Designing a nanobody against a Paludibaculum sigma factor domain protein

The target is the RNA polymerase sigma factor 70 region 4 type 2 domain-containing protein from Paludibaculum.

Target sequence: MIQKQVTTESLNEVYTLALLLTGSRRRADAAVTESLRQITDSGVQCASLHEALLQRTVSAALDGPQHGGEELGLPPEMQRVLALPARLRHCFVLRFLQSMPLEQCARLLRIRPEQVTEYAAAAVRMLADVMVSERAA

Starting nanobody: QVQLAESGGGLVQPGGSLRLSCSASGGSFKIQGMGWYRQAPGKQRELVASIDTEDGGLTNYADSVKGRFTISRDNVEKRVYLEMNNLKPEDTAVYYCNAVVGGRPYWGQGTQVTVSS

Predicted starting complex, target first:
Amino acid sequence: MIQKQVTTESLNEVYTLALLLTGSRRRADAAVTESLRQITDSGVQCASLHEALLQRTVSAALDGPQHGGEELGLPPEMQRVLALPARLRHCFVLRFLQSMPLEQCARLLRIRPEQVTEYAAAAVRMLADVMVSERAA
Amino acid sequence: QVQLAESGGGLVQPGGSLRLSCSASGGSFKIQGMGWYRQAPGKQRELVASIDTEDGGLTNYADSVKGRFTISRDNVEKRVYLEMNNLKPEDTAVYYCNAVVGGRPYWGQGTQVTVSS
Repeated sequence: MIQKQVTTESLNEVYTLALLLTGSRRRADAAVTESLRQITDSGVQCASLHEALLQRTVSAALDGPQHGGEELGLPPEMQRVLALPARLRHCFVLRFLQSMPLEQCARLLRIRPEQVTEYAAAAVRMLADVMVSERAA
Repeated sequence: QVQLAESGGGLVQPGGSLRLSCSASGGSFKIQGMGWYRQAPGKQRELVASIDTEDGGLTNYADSVKGRFTISRDNVEKRVYLEMNNLKPEDTAVYYCNAVVGGRPYWGQGTQVTVSS
């Protein structure tokens, strides 16, 4: 079945992902906007516009400077993910928050699947260390 | 067995500058990332800056330090630096070096930075 329109729910999901990957409202906006433009300009019918938007937006978000500590209006536990080093954050977000298959993560991040697994585990351990100083952590 | 040693902390007047250095030692290992976190009294430990050491040196800065602090690395010497310019009283904290090795985070003992008249 060919999907003709991107839903608001799909846009919100992809935008939140772009915020977590880039750490920057400006860069997240740019990534989503460019991805929508490319999908619209191509004129190609896609079996899933959500998947097309997701893949293009993730690729754009991963390409370029990364940010942390910007106040993005996210729940506190998500905001703390921005404290992770960029590569650890990317692996954590894609694998655990987005539940993206390992091989797809490795392809998009241009690293080996073993590295994705290792970085995601390191992210979990580092989040535990960073949050220890907070009573609710 | 990984050991991190920070240096360069101290007392400085507002508007001043400091350069923190951190070295990693304790054997033959590949560092996956290094960075600086800080903790002020009564507050939680927060990111200051981090740098990836495997792929292109991706950097990550807290908004509160962006434009004032610069992180850099020396992969051969296994060192990370933090150039801190235009220091403000709210930058007062213990600064901790962090390194990720073999999927595990390691922390230094911390170095005090105090910004006060």

Every structure and every change in binding described here comes from prediction, not measurement.

1. Q: Binder Q32 in CDR1 hydrogen-bonds to target E118 and rests against Y119, while binder V100 in CDR3 touches target L88. Is binding worse or better with Q32->W and V100->L? A: Far worse, by prediction. The variant has no reliable placement on the target. Tryptophan may be a bulky substitute for a polar contact, though either substitution could be responsible.

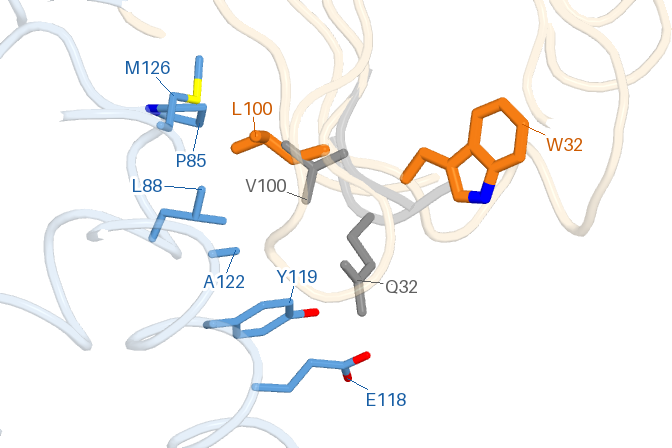
Q32->W and V100->L overlaid on the earlier pose, with old side chains gray, new ones orange and target residues, including L88, E118 and Y119, blue. Dashes in these pictures mark polar contacts in a single prediction; the description keeps to bonds found in a majority of the models.

2. Q: Neither D55 in the binder's CDR2 nor G102 in its CDR3 holds a steady target contact. True or false: relative to the running best, D55->Q with G102->K would favor binding. A: False; the pair is predicted to disfavor it. No dependable pose emerges. Both substitutions make the binder more positive, which might suit a site containing target R87 and R125 poorly.

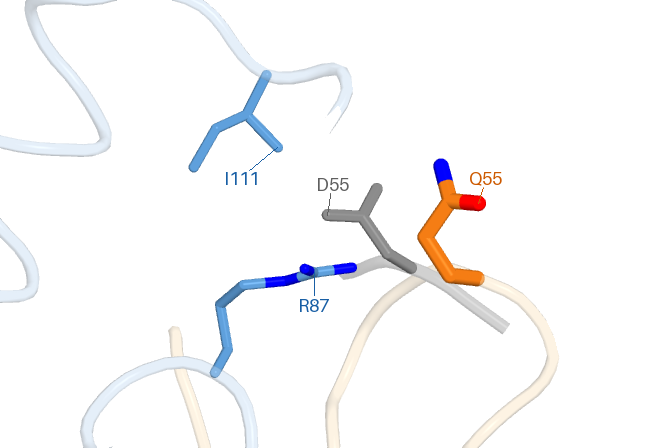
D55->Q overlaid on the earlier pose, with target R87 and I111.

3. Q: In CDR2, binder S50 touches target P85 and binder L58 touches target A86. Binder V100 meets target L88, and binder G102 has no regular partner. What is your verdict on S50->G, L58->F, V100->H and G102->V: a help, a hindrance, or neither? A: A large predicted hindrance. With the binding arrangement uncertain, contacts cannot show which substitution does the damage.

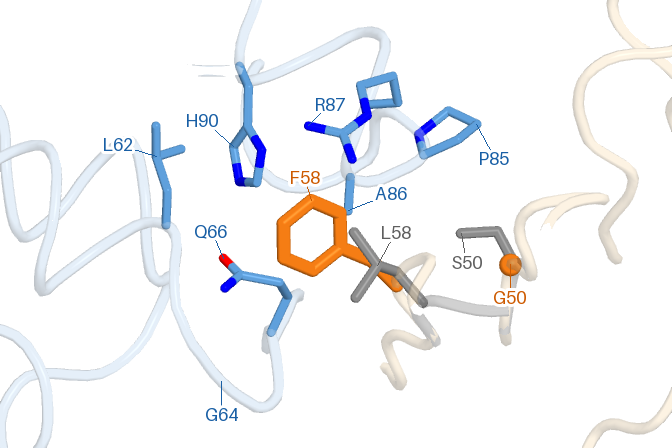
L58->F and S50->G on the earlier pose, near target P85, A86 and R87.

4. Q: In CDR2, binder E54 hydrogen-bonds to target Y119 and binder T59 grazes target Q66. Binder S50 and V100 lie against target P85 and L88, respectively. What do S50->Y, E54->V, T59->Q and V100->Y do to the strength of the complex? A: They are predicted to weaken it. The pose is unresolved, but the tyrosines may crowd the interface, and a valine side chain cannot supply glutamate's hydrogen bond.

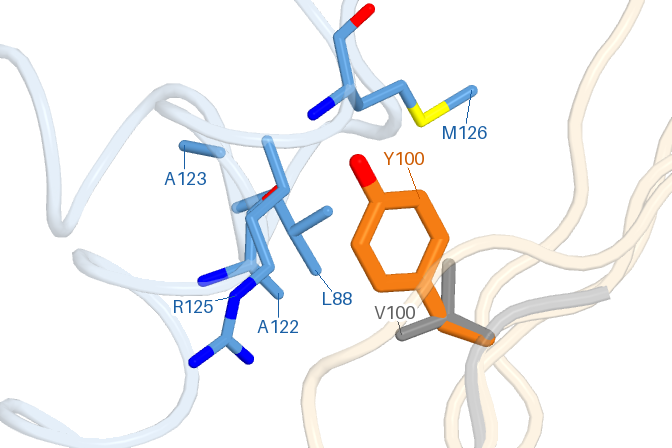
V100->Y on the earlier pose, near target L88, A122 and M126.

5. Q: Binder L58 leans on target A86, while binder G102 makes no lasting contact. Is the variant with L58->W and G102->Y a weaker or stronger partner? A: Much weaker, it appears from the prediction. It settles into no convincing pose. One or both aromatic rings may need more room than these positions offer.

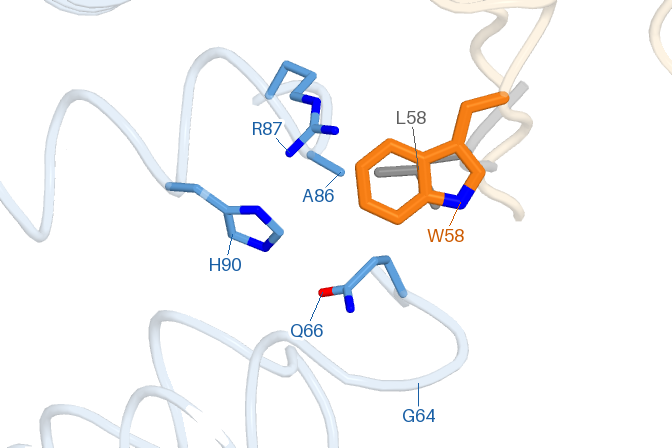
L58->W with target Q66, A86, R87 and H90.

6. Q: Binder G33 in CDR1 and G57 in CDR2 both lack steady target contacts. Is binding worse or better with G33->I and G57->S? A: Better, the prediction says, and this design becomes the running best. I33 nestles against target P85, R87 and L88, whereas S57 stays unengaged. Binder L58 gains contact with target R87, and framework N60 gains target A86 but loses its hydrogen bond to the target G68 backbone. Isoleucine plausibly fills a largely nonpolar space that glycine leaves empty, although its effect is not separated from serine's.

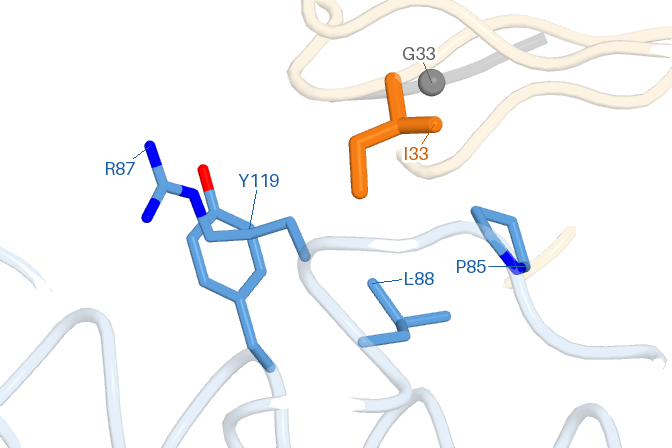
G33->I with target P85, R87, L88 and Y119.

7. Q: Binder Q32 still engages target E118 and Y119, and binder I33 covers target P85, R87 and L88. Binder V100 now only skims target L88, A122 and M126, as binder G102 does target E118. True or false: Q32->F, I33->M, V100->W and G102->K would favor binding. A: False; predicted binding is far poorer. No trustworthy pose results. Each substitution adds bulk or reach, so crowding is a possible cause.

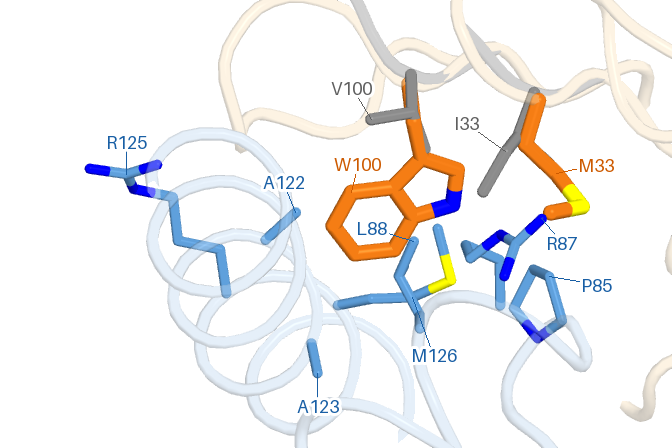
I33->M and V100->W on the earlier pose, near target P85, L88 and M126.

8. Q: Binder I31 in CDR1 has no steady contact, and binder R104 in CDR3 presses against target R125. Are I31->L and R104->D a help, a hindrance, or neither? A: A help, as computed, and both pass into the running best. D104 forms a salt bridge with target R125, and framework W107 picks up target V130. L31 still has no partner. The likeliest explanation is that attraction replaces repulsion between positive charges, though an indirect contribution from L31 remains possible.

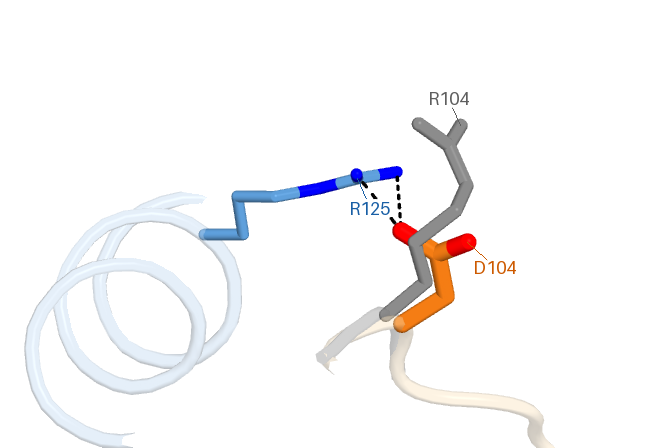
R104->D with target R125.

9. Q: In CDR3, binder N98 sits against target M126, and binder G102 brushes target E118. What do N98->Y and G102->M do to the strength of the complex? A: They weaken it in the prediction. Y98 reaches target P85 as well as M126, while M102 remains marginal. However, binder I33 loses target P85, framework L47 shifts from target A83 to P85, and framework Y61 loses its backbone hydrogen bond with target G68. The ring may gain its contact by displacing useful neighbors.

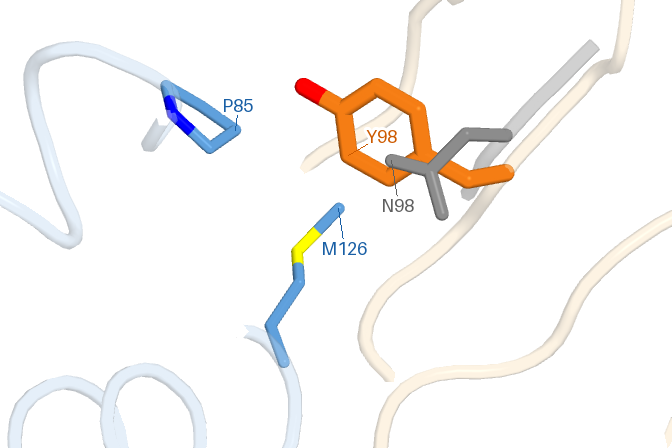
N98->Y with target P85 and M126.

10. Q: Binder S50 touches target P85, binder N98 touches target M126, and binder V100 grazes target L88, A122 and M126. The backbone of binder G103 in CDR3 hydrogen-bonds to target E118. Do S50->L, N98->S, V100->S and G103->D make a weaker or stronger partner? A: A much weaker one is predicted, with no clear pose. Aspartate may repel target E118, and serine at 100 may suit its nonpolar surroundings poorly.

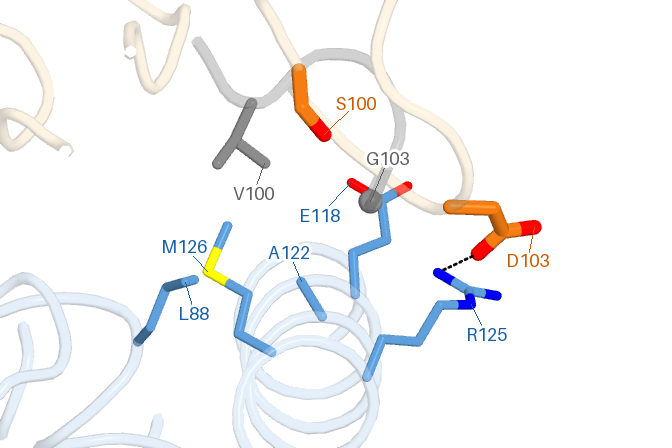
G103->D and V100->S with target L88, E118, A122 and M126.

11. Q: Binder T53 in CDR2 just reaches target R87, and binder N98 rests on target M126. Is binding worse or better with T53->S and N98->R? A: It is expected to be far worse. The binder's placement is uncertain. Threonine to serine is a modest change, so suspicion falls on putting a long, charged arginine beside a hydrophobic methionine.

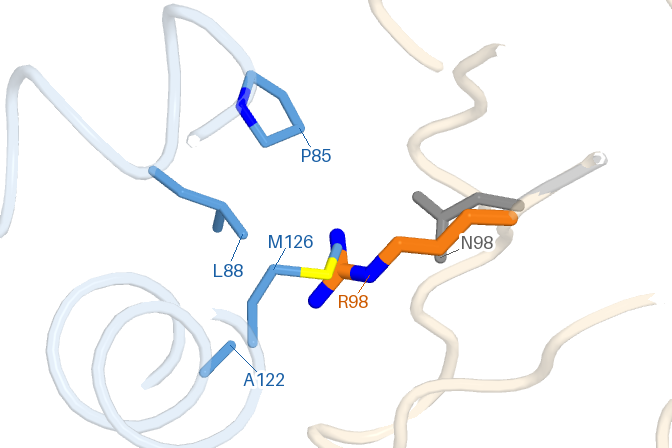
N98->R on the earlier pose, near target P85, L88, A122 and M126.

12. Q: Binder D52 in CDR2 contacts target P85, A86 and R87, hydrogen-bonding to the backbones of the latter two. Binder P105 in CDR3 lies against target R125 and M126. True or false: D52->T with P105->I would favor binding. A: False; computed binding declines. T52 keeps only a contact with target R87, without the hydrogen bonds. I105 adds target A122, but binder N98 and W107 lose target M126, and binder I33 loses target R87. Giving up aspartate's polar anchoring may outweigh the added packing.

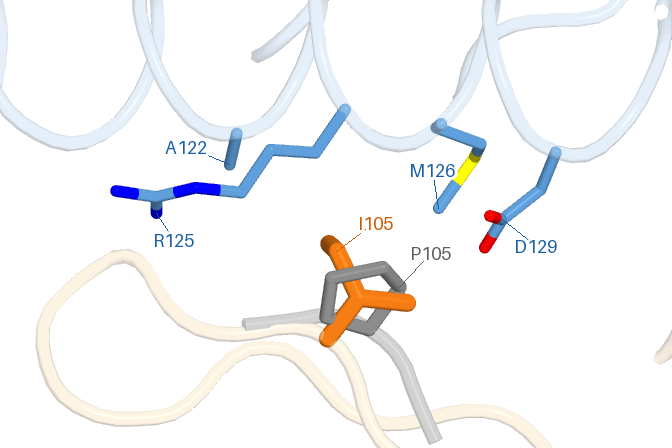
P105->I with target A122, R125, M126 and D129.

13. Q: Binder D104 pairs with target R125, and binder P105 touches target R125 and M126. How would you judge D104->R with P105->L: a help, a hindrance, or neither? A: A hindrance, by prediction. L105 retains proline's partners, but R104 hardly meets target R125. Binder V100 gains target L88, while binder N98 and W107 lose packing against target M126 and D129, respectively. The broken salt bridge probably matters, in agreement with design 8.

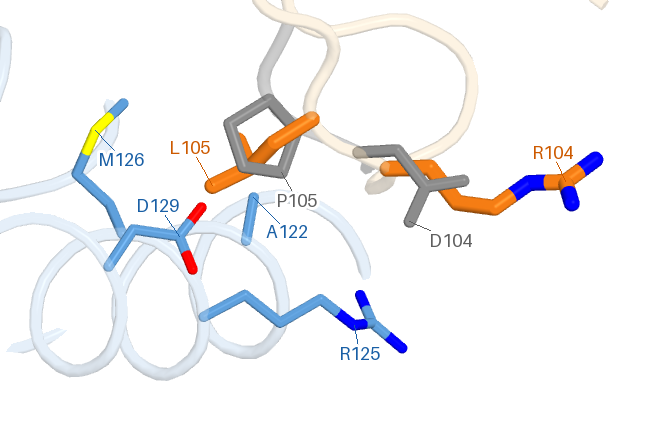
P105->L and D104->R with target A122, R125 and M126.

14. Q: Binder S50 meets target P85, and binder G102 lightly touches target E118. What do S50->V and G102->A do to the strength of the complex? A: They lower its predicted strength. V50 still meets target P85, and A102 has no steady contact. Binder I33 loses target R87, and binder W107 loses target V130. Even these small additions may shift the loops, perhaps because glycine allows backbone shapes that alanine resists.

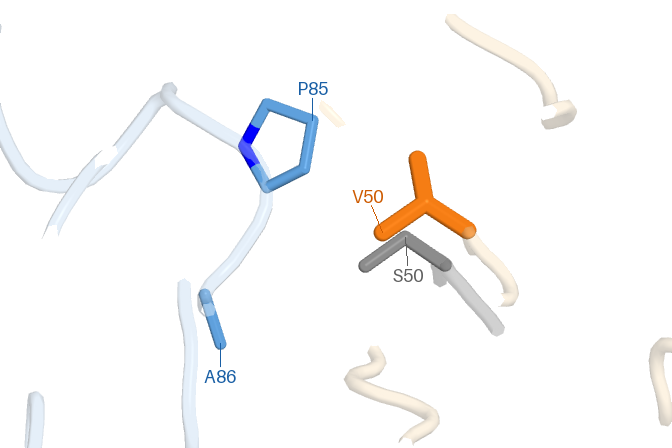
S50->V with target P85 and A86.

15. Q: Binder G102 skims target E118, and binder D104 holds its salt bridge to target R125. Is the variant with G102->R and D104->E a weaker or stronger partner? A: Weaker, as modelled. E104 keeps the bridge and also lies along target R125, while R102 forms no bridge with target E118. Binder W107 again loses target V130. These contacts explain little; the cost could come from losing glycine or lengthening the acid.

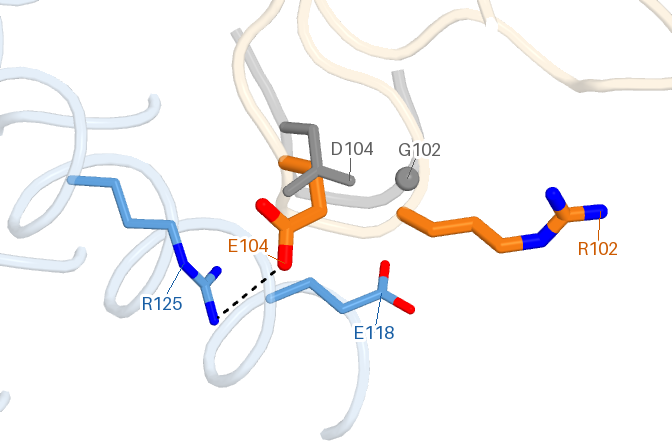
D104->E and G102->R with target E118 and R125.

16. Q: Binder F29 in CDR1 has no steady contact, and binder T59 grazes target Q66. The binder G103 backbone bonds to target E118, and binder P105 meets target R125 and M126. Is binding worse or better with F29->G, T59->L, G103->P and P105->V? A: Better, by prediction, and all four join the running best. L59 rests on target R87, P103 trades the hydrogen bond for packing against target E118, and V105 covers target A122 and M126. G29 stays unengaged. Binder D55 gains a salt bridge to target R87, which binder L58 releases, and binder V100 takes over target L88 from binder I33. A better fit across CDR2 and CDR3 is plausible, but no single substitution can claim the gain.

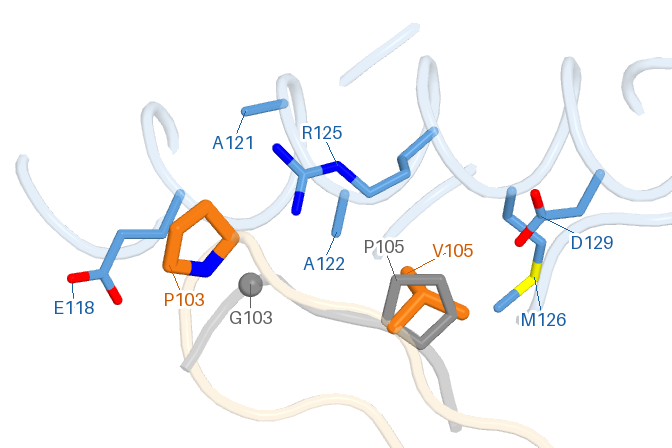
P105->V and G103->P with target E118, A122, R125 and M126.

17. Q: Binder I33 now touches target P85, R87 and Y119, and binder D104 still bridges to target R125. True or false: I33->T with D104->L would favor binding. A: False; they are predicted to disfavor it. T33 retains only target P85, and L104 finds no steady partner. Binder D52 and D55 lose their salt bridges to target R87, and binder L59 loses its contact there too. Reduced nonpolar coverage and lost charge pairing probably both contribute.

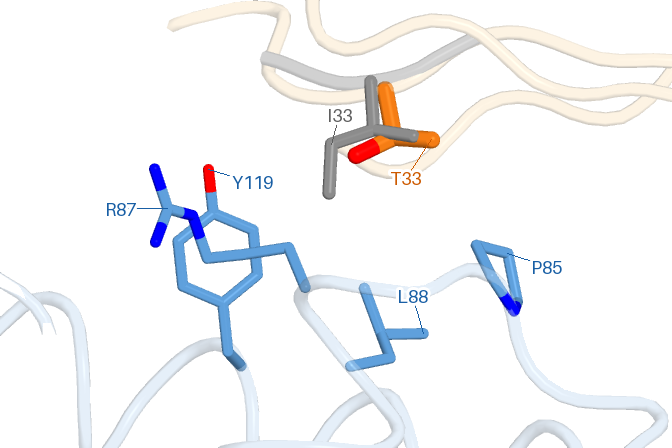
I33->T with target P85, R87, L88 and Y119.

The best overall is design 16, which carries F29->G, I31->L, G33->I, G57->S, T59->L, G103->P, R104->D and P105->V. It is predicted to bind far better than the starting nanobody, with moderate confidence in the modelled interface.

Final nanobody: QVQLAESGGGLVQPGGSLRLSCSASGGSGKLQIMGWYRQAPGKQRELVASIDTEDGSLLNYADSVKGRFTISRDNVEKRVYLEMNNLKPEDTAVYYCNAVVGPDVYWGQGTQVTVSS

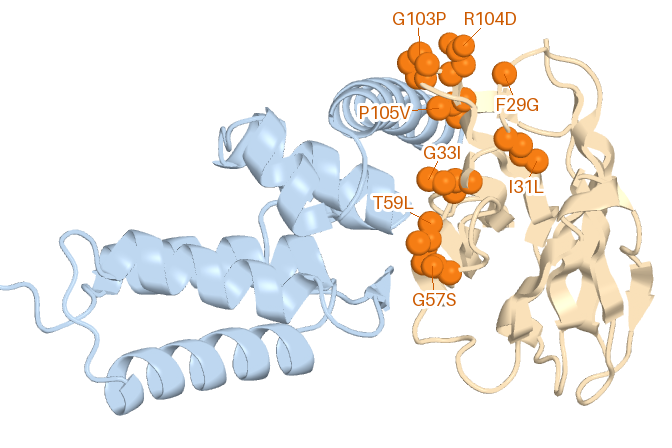
The final complex, with the target pale blue, the binder pale orange and side chains that differ from the start as orange spheres.

What does this target want from a binder? The predictions favor acidic side chains facing its arginines: binder D52 and D55 at target R87, and binder D104 at target R125. They also favor moderately sized nonpolar side chains. Binder I33 covers target P85, R87 and Y119, binder L59 meets target R87, binder V100 meets target L88 and Y119, and binder V105 covers target A122 and M126. Binder Q32 and P103 add contacts with target Y119 and E118, respectively. The framework contributes hydrogen bonds from Y37, N60 and W107 to the target's A83 backbone, A86 backbone and D129, in that order.

The predictions favor keeping binder S50 and G102 small, and leaving Q32, L58, N98 and V100 alone. Every design that alters one of these fares worse, although always alongside other substitutions, so the evidence for each position is indirect. On the same evidence, avoid aromatic bulk at those positions, added positive charge in CDR3, and loss of the acid at binder position 52 or 104.